The binder covered a patch of the target formed by its N-terminal strand and neighbouring helices, where lysines and an arginine lie among hydrophobic and polar side chains. The target was a bacterial RelE/ParE family toxin from a type II toxin-antitoxin system, and the binder was a 124-residue nanobody. None of these binders was made or assayed, so every structure and outcome is a computed prediction.

Target sequence: MIYQVKITPFANRASKKFSPEVKKAAKAALKELAKNPYLGKELQAELSGFWSYKFLRYRIIFKADTQKKAVIVWAVGHRRDIYEAFGGHLLSLSSED

Starting nanobody: QVQLQESGGGLVQPGGSLRLSCAASGFTLDDYSMSWVRQAPGEGREWVSGINPVIDLTDYADSVKGRFTIARDNVKNTLYLLMDSLKSDDTAVYYCAKLRFVSFPPDISDIDSWGQGTQVTVSS

Predicted complex (target, then binder):
């Protein structure tokens, strides 16, 4: 029913730049995802397996683990930038293995 | 390499106060959720308080609400626990803990680093 929200360091660092208004909206969006993670849209291609949730002109990229009842927020940012920024982040993680 | 070093524990009378410190190195304190966890003799570990850098959220176990305050100093990269109105039930080893995620609510299973702990003893 209620999901625990977990935020990666990458998403956390991006959110530090948000205005107070955007942080408040992000907080509200996270509460909605905690109630129902299926409110988002499933992503395709190199971001397959991730989901996106819209708030204002921003996006939350996340995965839900229904067995552990957790929503893991992998990235958050303005719709204009977020998909390229996250795609690049994922590439850097695979090269660090 | 991540290191956490607690200090500030000691012996105090009921109703007294202490300030615990946790010096962090090897990571930026403000990038992660941080928690204080305590363990009384013969007991399991109990989450006490947490702080979330993203939404300036602090949270406390019901047993310590109104008496304890968690804080951080990003310049010194140090986490604090200010303890007031101490009771004998607060006697425990107190640990500073780093979580791999920013979590709501905190999840002890996400702790990836612990300090060595500092003993707090409240006795008459």
């Amino acid at each position: 029913m209620i999901y625990q929200v977990k935020i990666t360091p990458f998403a956390n660092r991006a959110s530090k730049k948000f205005s107070p208004e955007v942080k408040k909206a992000a907080k509200a969006a996270l509460k909605e995802l905690a109630k129902n993670p299926y409110l988002g849209k499933e992503l395709q291609a190199e971001l397959s397996g991730f989901w996106s949730y819209k708030f204002l002109r921003y996006r939350i990229i996340f995965k839900a683990d229904t067995q552990k009842k957790a929503v893991i927020v992998w990235a958050v940012g303005h719709r204009r930038d977020i998909y390229e920024a996250f795609g690049g982040h994922l590439l850097s993680l695979s090269s660090e293995d | 390499q991540v290191q956490l070093q607690e200090s500030g524990g000691g012996l105090v009378q009921p109703g007294g106060s202490l300030r615990l410190s946790c010096a962090a190195s090897g990571f930026t304190l403000d990038d992660y959720s941080m928690s204080w966890v305590r363990q009384a003799p013969g007991e399991g570990r109990e989450w006490v308080s947490g702080i979330n850098p993203v939404i300036d959220l602090t949270d406390y176990a019901d047993s310590v609400k109104g008496r304890f305050t968690i804080a951080r100093d990003n310049v010194k990269n140090t986490l604090y626990l200010l303890m007031d109105s101490l009771k004998s039930d607060d006697t425990a080893v107190y640990y500073c803990a780093k979580l791999r995620f920013v979590s709501f609510p905190p999840d002890i299973s996400d702790i990836d680093s612990w300090g060595q702990g500092t003993q707090v003893t409240v006795s008459s």

Numbering runs sequentially along each chain, without an antibody scheme. The starting nanobody, which could not be placed reliably on the target, served as the first lead.

## Variant 1: S103→G and F104→D

With S103→G and F104→D in CDR3, predicted affinity fell relative to the current lead. The changes added flexibility and replaced a ring with a charge, but neither design had a reliable pose to explain the loss.

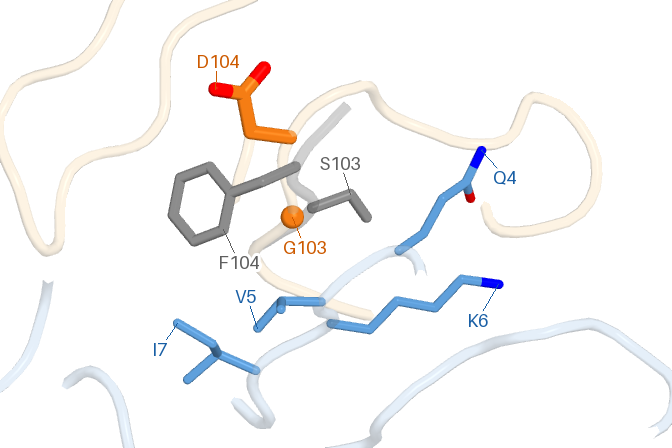
S103→G and F104→D, with old side chains gray, new ones orange and target Q4, V5, K6 and I7 blue. Each close-up shows one of several predicted models, with close polar atoms joined by dashes; the text counts only contacts that most of the models share.

## Variant 2: R100→T and S103→Q

Changed by R100→T and S103→Q, the binder was expected to bind about as strongly as before. CDR3 lost a positive charge, the pose remained uncertain, and neither change was kept.

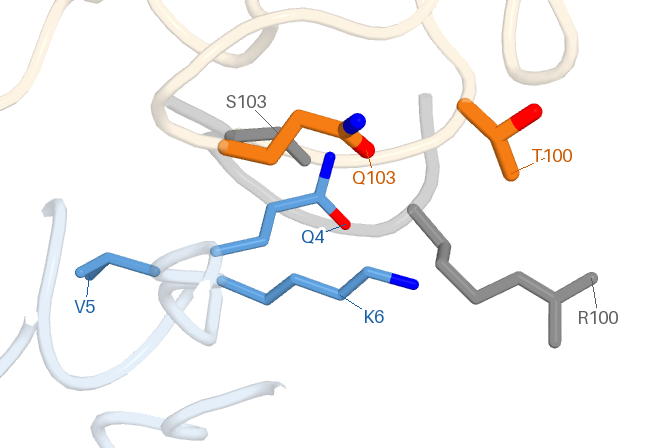
R100→T and S103→Q with target Q4, V5 and K6.

## Variant 3: D31→P and D107→E

In the model, D31→P and D107→E appeared to leave the nanobody worse at binding. CDR1 traded an acid for rigid proline while a CDR3 acid grew longer, but no dependable contacts showed which mattered.

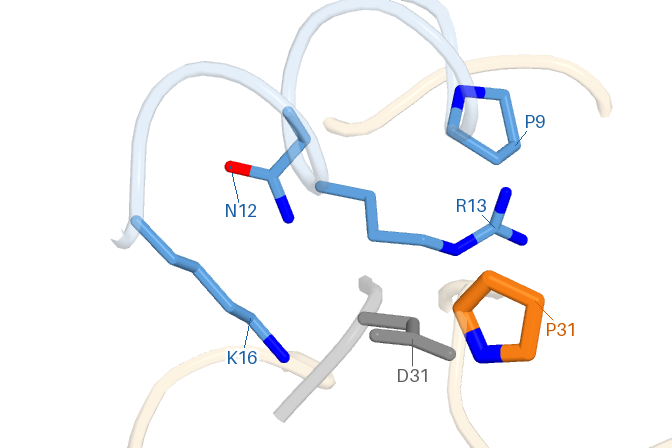
D31→P near target P9, N12, R13 and K16.

## Variant 4: F101→Y

The F101→Y variant seemed, by prediction, to bind more strongly than the current lead, and replaced it. A credible pose emerged, with Y101 of CDR3 resting against target K6, I7, T8 and I72. Tyrosine keeps the ring and adds a hydroxyl, which may suit this partly polar patch, although no specific hydrogen bond accounted for the gain.

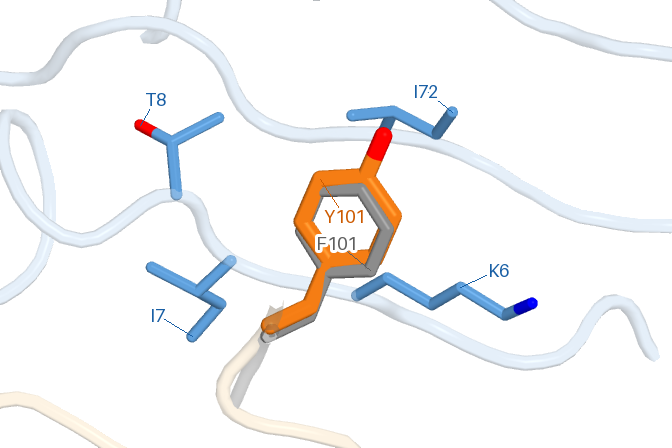
F101→Y beside target K6, I7, T8 and I72.

## Variant 5: I55→L and D110→G

For I55→L with D110→G, the computed verdict was weaker binding. In the current lead, I55 of CDR2 lay against target K27, and D110 of CDR3 formed a salt bridge with target K6. The variant had no reliable pose, and either the lost charge or the reshaped side chain could have been responsible.

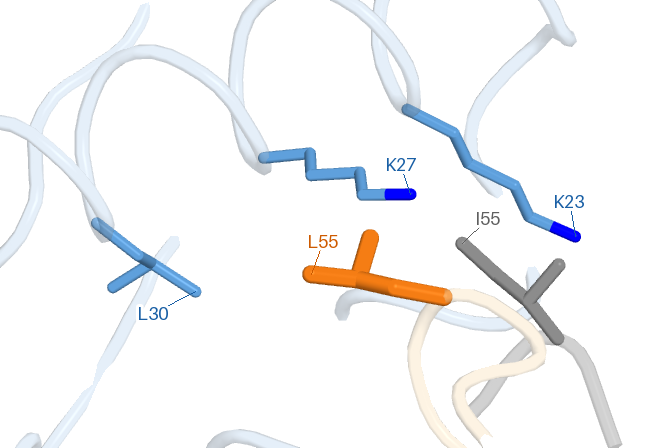
I55→L near target K23, K27 and L30.

## Variant 6: V102→S and S103→L

Put simply, V102→S and S103→L in CDR3 made the modelled binder stick less tightly. Binder V102 had shared a backbone hydrogen bond with target I7 and touched target N12, while binder S103 only grazed the strand at target Q4, V5 and K6. The pose became uncertain, and the two effects could not be separated.

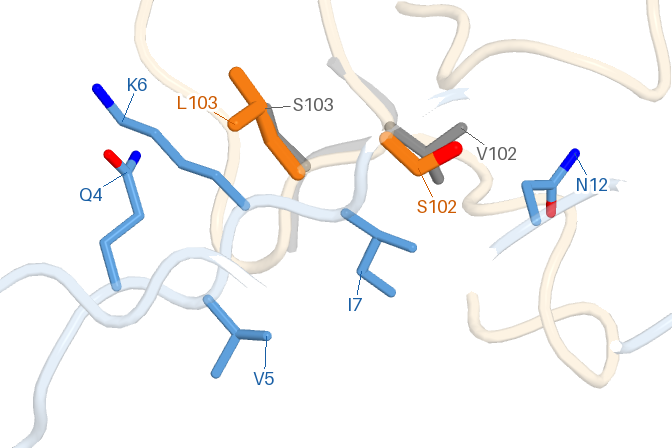
V102→S and S103→L with target Q4 to I7 and N12.

## Variant 7: D31→L and D107→N

With D31→L and D107→N, predicted affinity dropped. D31 in CDR1 had formed salt bridges with target R13 and K16, and D107 in CDR3 another with target K6. Neutral replacements cannot pair with those charges, which may explain why the variant found no settled placement.

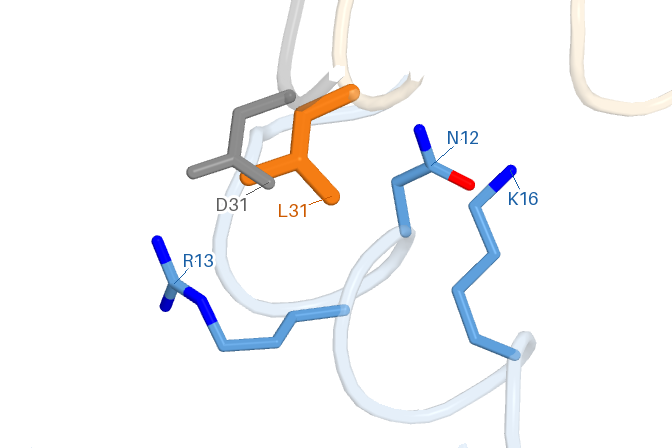
D31→L near target N12, R13 and K16.

## Variant 8: S103→L

Given S103→L alone, the binder was expected to bind less strongly. Serine had sat lightly against the target strand, and leucine left the pose unresolved, perhaps because a bulky hydrophobic group fits poorly there. This change could by itself have accounted for variant 6.

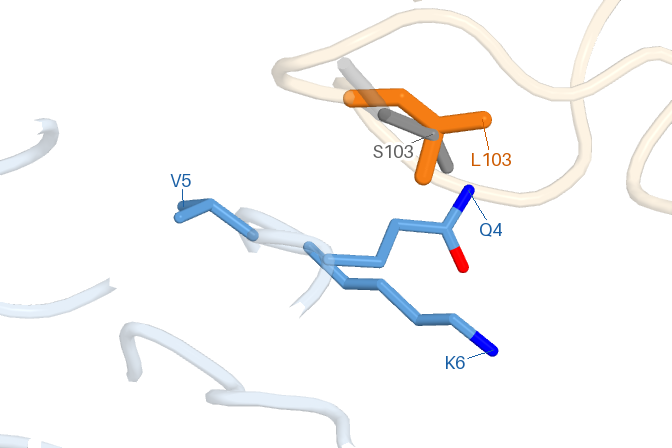
S103→L beside target Q4, V5 and K6.

## Variant 9: Y101→I and P105→L

In the model, Y101→I and P105→L in CDR3 appeared to impair binding. They removed the ring lying against target K6 to T8 and I72, along with a proline that touched target Q4 and hydrogen-bonded to it through the backbone. No clear pose remained, possibly for want of the flat ring or the proline's stiffness.

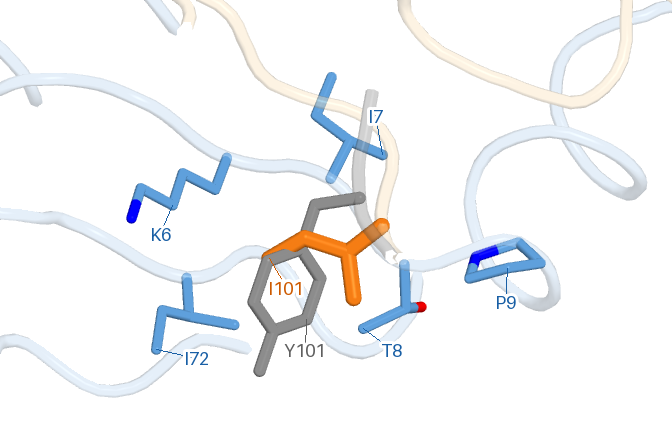
Y101→I with target K6 to P9 and I72.

## Variant 10: V102→M

The V102→M variant seemed, as computed, to bind less strongly than the current lead. Valine had sat beside target I7 and N12, whereas methionine gave no trustworthy placement. Its longer side chain may have crowded the backbone pairing with target I7.

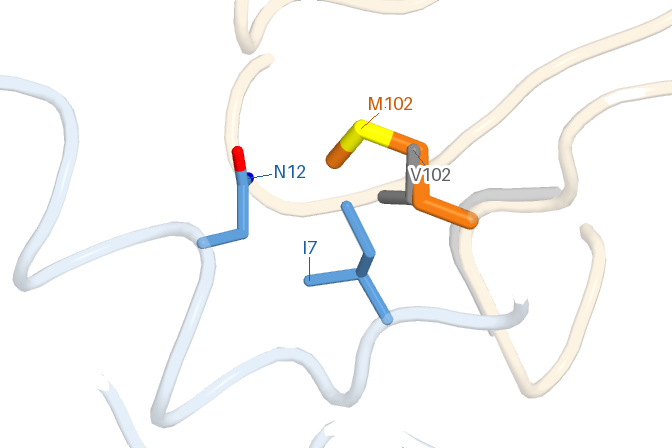
V102→M beside target I7 and N12.

## Variant 11: D31→S and S103→T

For D31→S with S103→T, the prediction was weakened binding. Serine could not replace the salt bridges to target R13 and K16, threonine added a branch beside the target strand, and the pose became doubtful. As in variant 7, a need for binder D31 was plausible but not isolated.

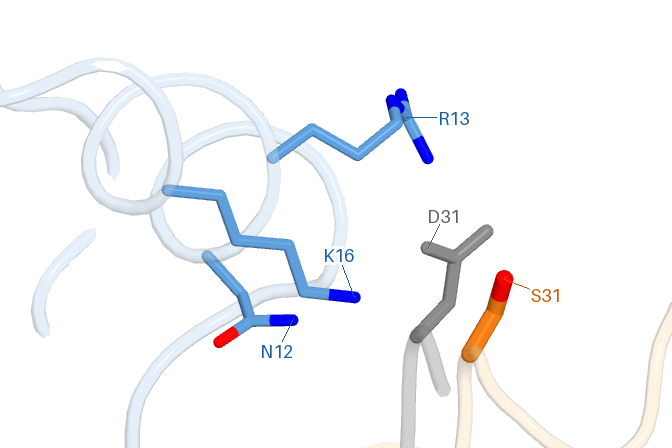
D31→S near target N12, R13 and K16.

## Variant 12: D107→G

In short, D107→G loosened the binder's predicted hold. The aspartate had touched target Q4 and paired with the charge of target K6, and without it the nanobody could not be placed reliably. This single change suggested that the side chain mattered, though glycine's flexibility may also have unsettled CDR3.

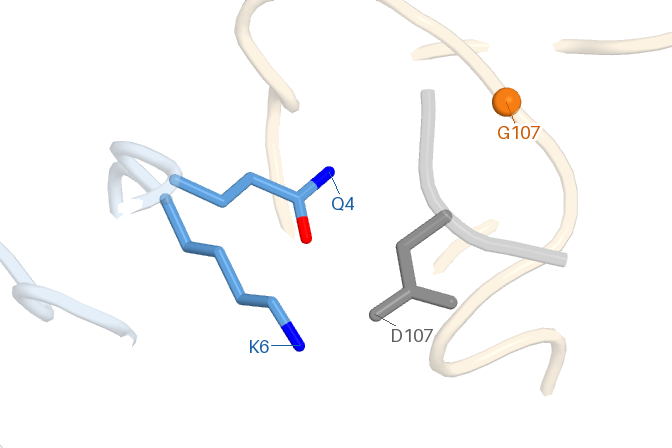
D107→G, laid onto the earlier design's pose, with target Q4 and K6.

## Variant 13: R100→L and F104→L

With R100→L and F104→L in CDR3, computed affinity declined. Binder R100 had only brushed target P9, while binder F104 leaned on target I7 and paired its backbone with that of target V5. The leucines yielded no dependable pose, leaving the cause open.

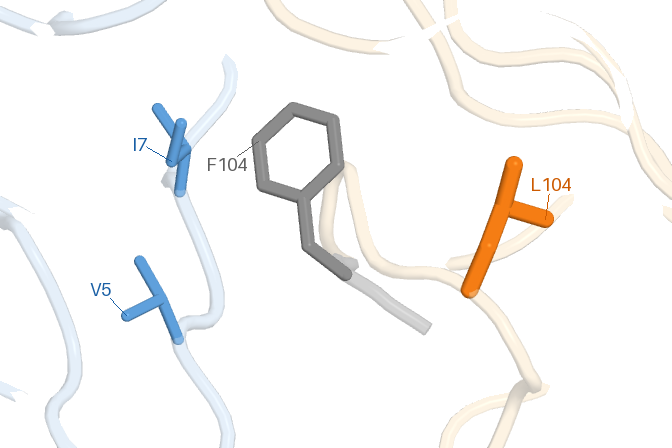
F104→L beside target V5 and I7.

## Variant 14: V102→A and S103→G

Carrying V102→A and S103→G, the binder was expected to bind more weakly. Both changes trimmed the CDR3 segment running along target Q4 to I7, and its placement became uncertain. Glycine may have made the segment too mobile, but alanine's part was unknown.

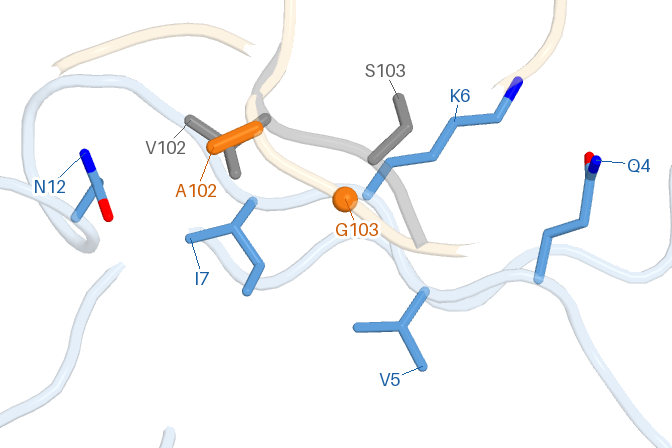
V102→A and S103→G with target Q4 to I7 and N12.

## Variant 15: P53→Y and D110→E

In the model, P53→Y and D110→E left binding about level, so neither was kept. Where the CDR2 proline had grazed target N12, tyrosine offered backbone hydrogen bonds to target N12 and S15 and lay against K16. Binder E110 preserved the salt bridge to target K6, and binder V54 gained packing. However, binder D31 lost its bridge to target R13, and binder V102 and D107 lost packing, so gains and losses may have cancelled.

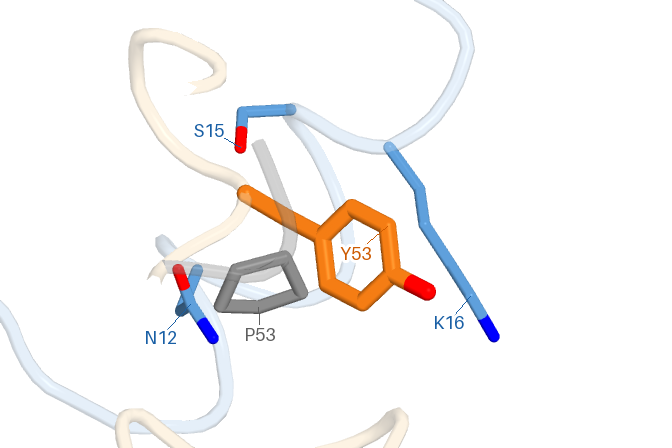
P53→Y, with the old binder laid onto the new pose, near target N12, S15 and K16.

## Variant 16: Y32→Q and S103→D

The variant with Y32→Q and S103→D seemed a weaker binder than the current lead in the prediction. It lost the CDR1 ring that had rested on target P9 and put a charge beside the target strand. Aromatic rings pack well against proline, but with no clear pose either change could have been at fault.

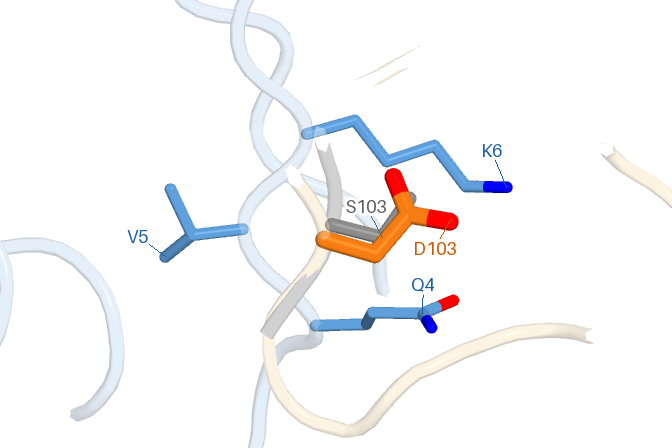
S103→D beside target Q4, V5 and K6.

## Variant 17: V102→S and F104→S

For V102→S with F104→S, the computed verdict was greatly improved binding, and both joined Y101 in the current lead. Binder S102 kept the backbone bond to target I7 and replaced valine's packing against target N12 with a hydrogen bond, a natural match between hydroxyl and amide. Binder S104 gave up the contacts with target V5 and I7 and merely skimmed Q4. Elsewhere, binder P53 settled against target N12, while binder D107 lost its packing against target K6.

The new hydrogen bond may have helped, or shedding the ring may have relaxed the loop. Neither change was tried alone, and the contacts did not fully explain so large a gain.

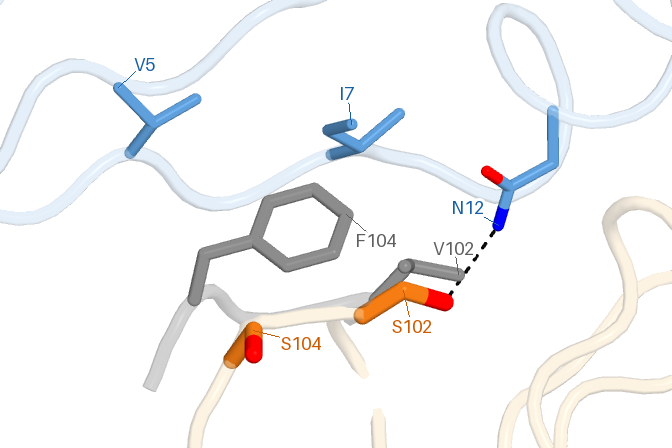
V102→S and F104→S with target V5, I7 and N12.

## Variant 18: V54→F and I108→L

Put simply, V54→F and I108→L made the modelled binder stick more tightly, and both were carried forward. In CDR2, valine had scarcely reached target N12 and S15, but phenylalanine packed against both and against the hydrophobic target residues I7 and L30. Binder D56 gained a salt bridge to target K23, and binder I55 and D107 regained packing against target K27 and K6, respectively. Position 108 in CDR3 made no lasting target contact before or after, so the ring was the likelier cause, though it was not isolated.

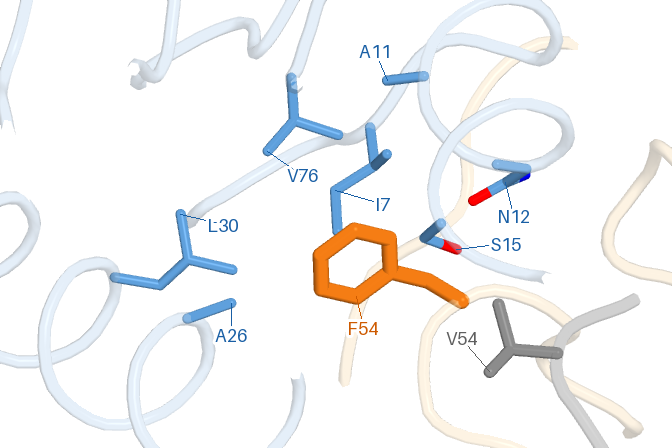
V54→F among target residues including I7, N12, S15 and L30.

## Variant 19: D56→E and D110→Y

With D56→E and D110→Y, predicted affinity fell sharply. Binder E56 lost the salt bridge to target K23 despite keeping its charge, and binder Y110 still touched target K6 but could not pair with its charge. Binder I55 shifted from target K27 to I7, while binder Y101 and D107 lost some packing. Breaking salt bridges in both CDR2 and CDR3 probably contributed to the large loss.

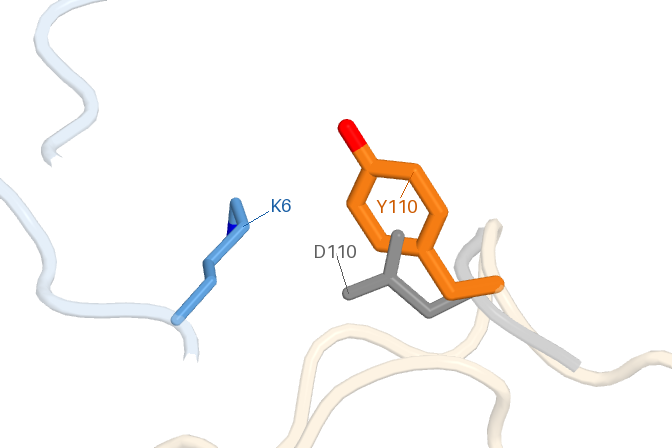
D110→Y beside target K6.

## The resulting design

The best design was variant 18, carrying V54→F, F101→Y, V102→S, F104→S and I108→L. It had a confidently modelled interface and was predicted to bind far better than the start.

Final sequence: QVQLQESGGGLVQPGGSLRLSCAASGFTLDDYSMSWVRQAPGEGREWVSGINPFIDLTDYADSVKGRFTIARDNVKNTLYLLMDSLKSDDTAVYYCAKLRYSSSPPDLSDIDSWGQGTQVTVSS

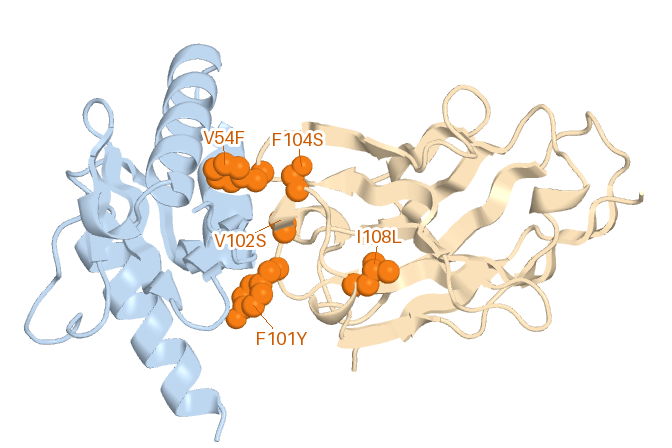
The final complex, with the target pale blue, the binder pale orange and side chains that differ from the start as orange spheres.

On this target, the predictions favored a CDR3 lying along the N-terminal strand, with tyrosine at binder position 101 and small polar serines at 102 to 104. In CDR2 they favored an aromatic ring at 54, reaching target I7 and L30. Around this core they favored acids facing the target's basic residues: binder D30 with target K16, D31 with target R13 and K16, D56 with target K23, and D107 and D110 with target K6.

The clearest changes to avoid, each predicted to weaken binding on its own, were methionine at binder position 102, leucine at 103 and glycine at 107. Paired changes argued more tentatively for keeping binder Y32 and P105, retaining the acids at 31 and 110, and leaving the aspartate at 56 unlengthened.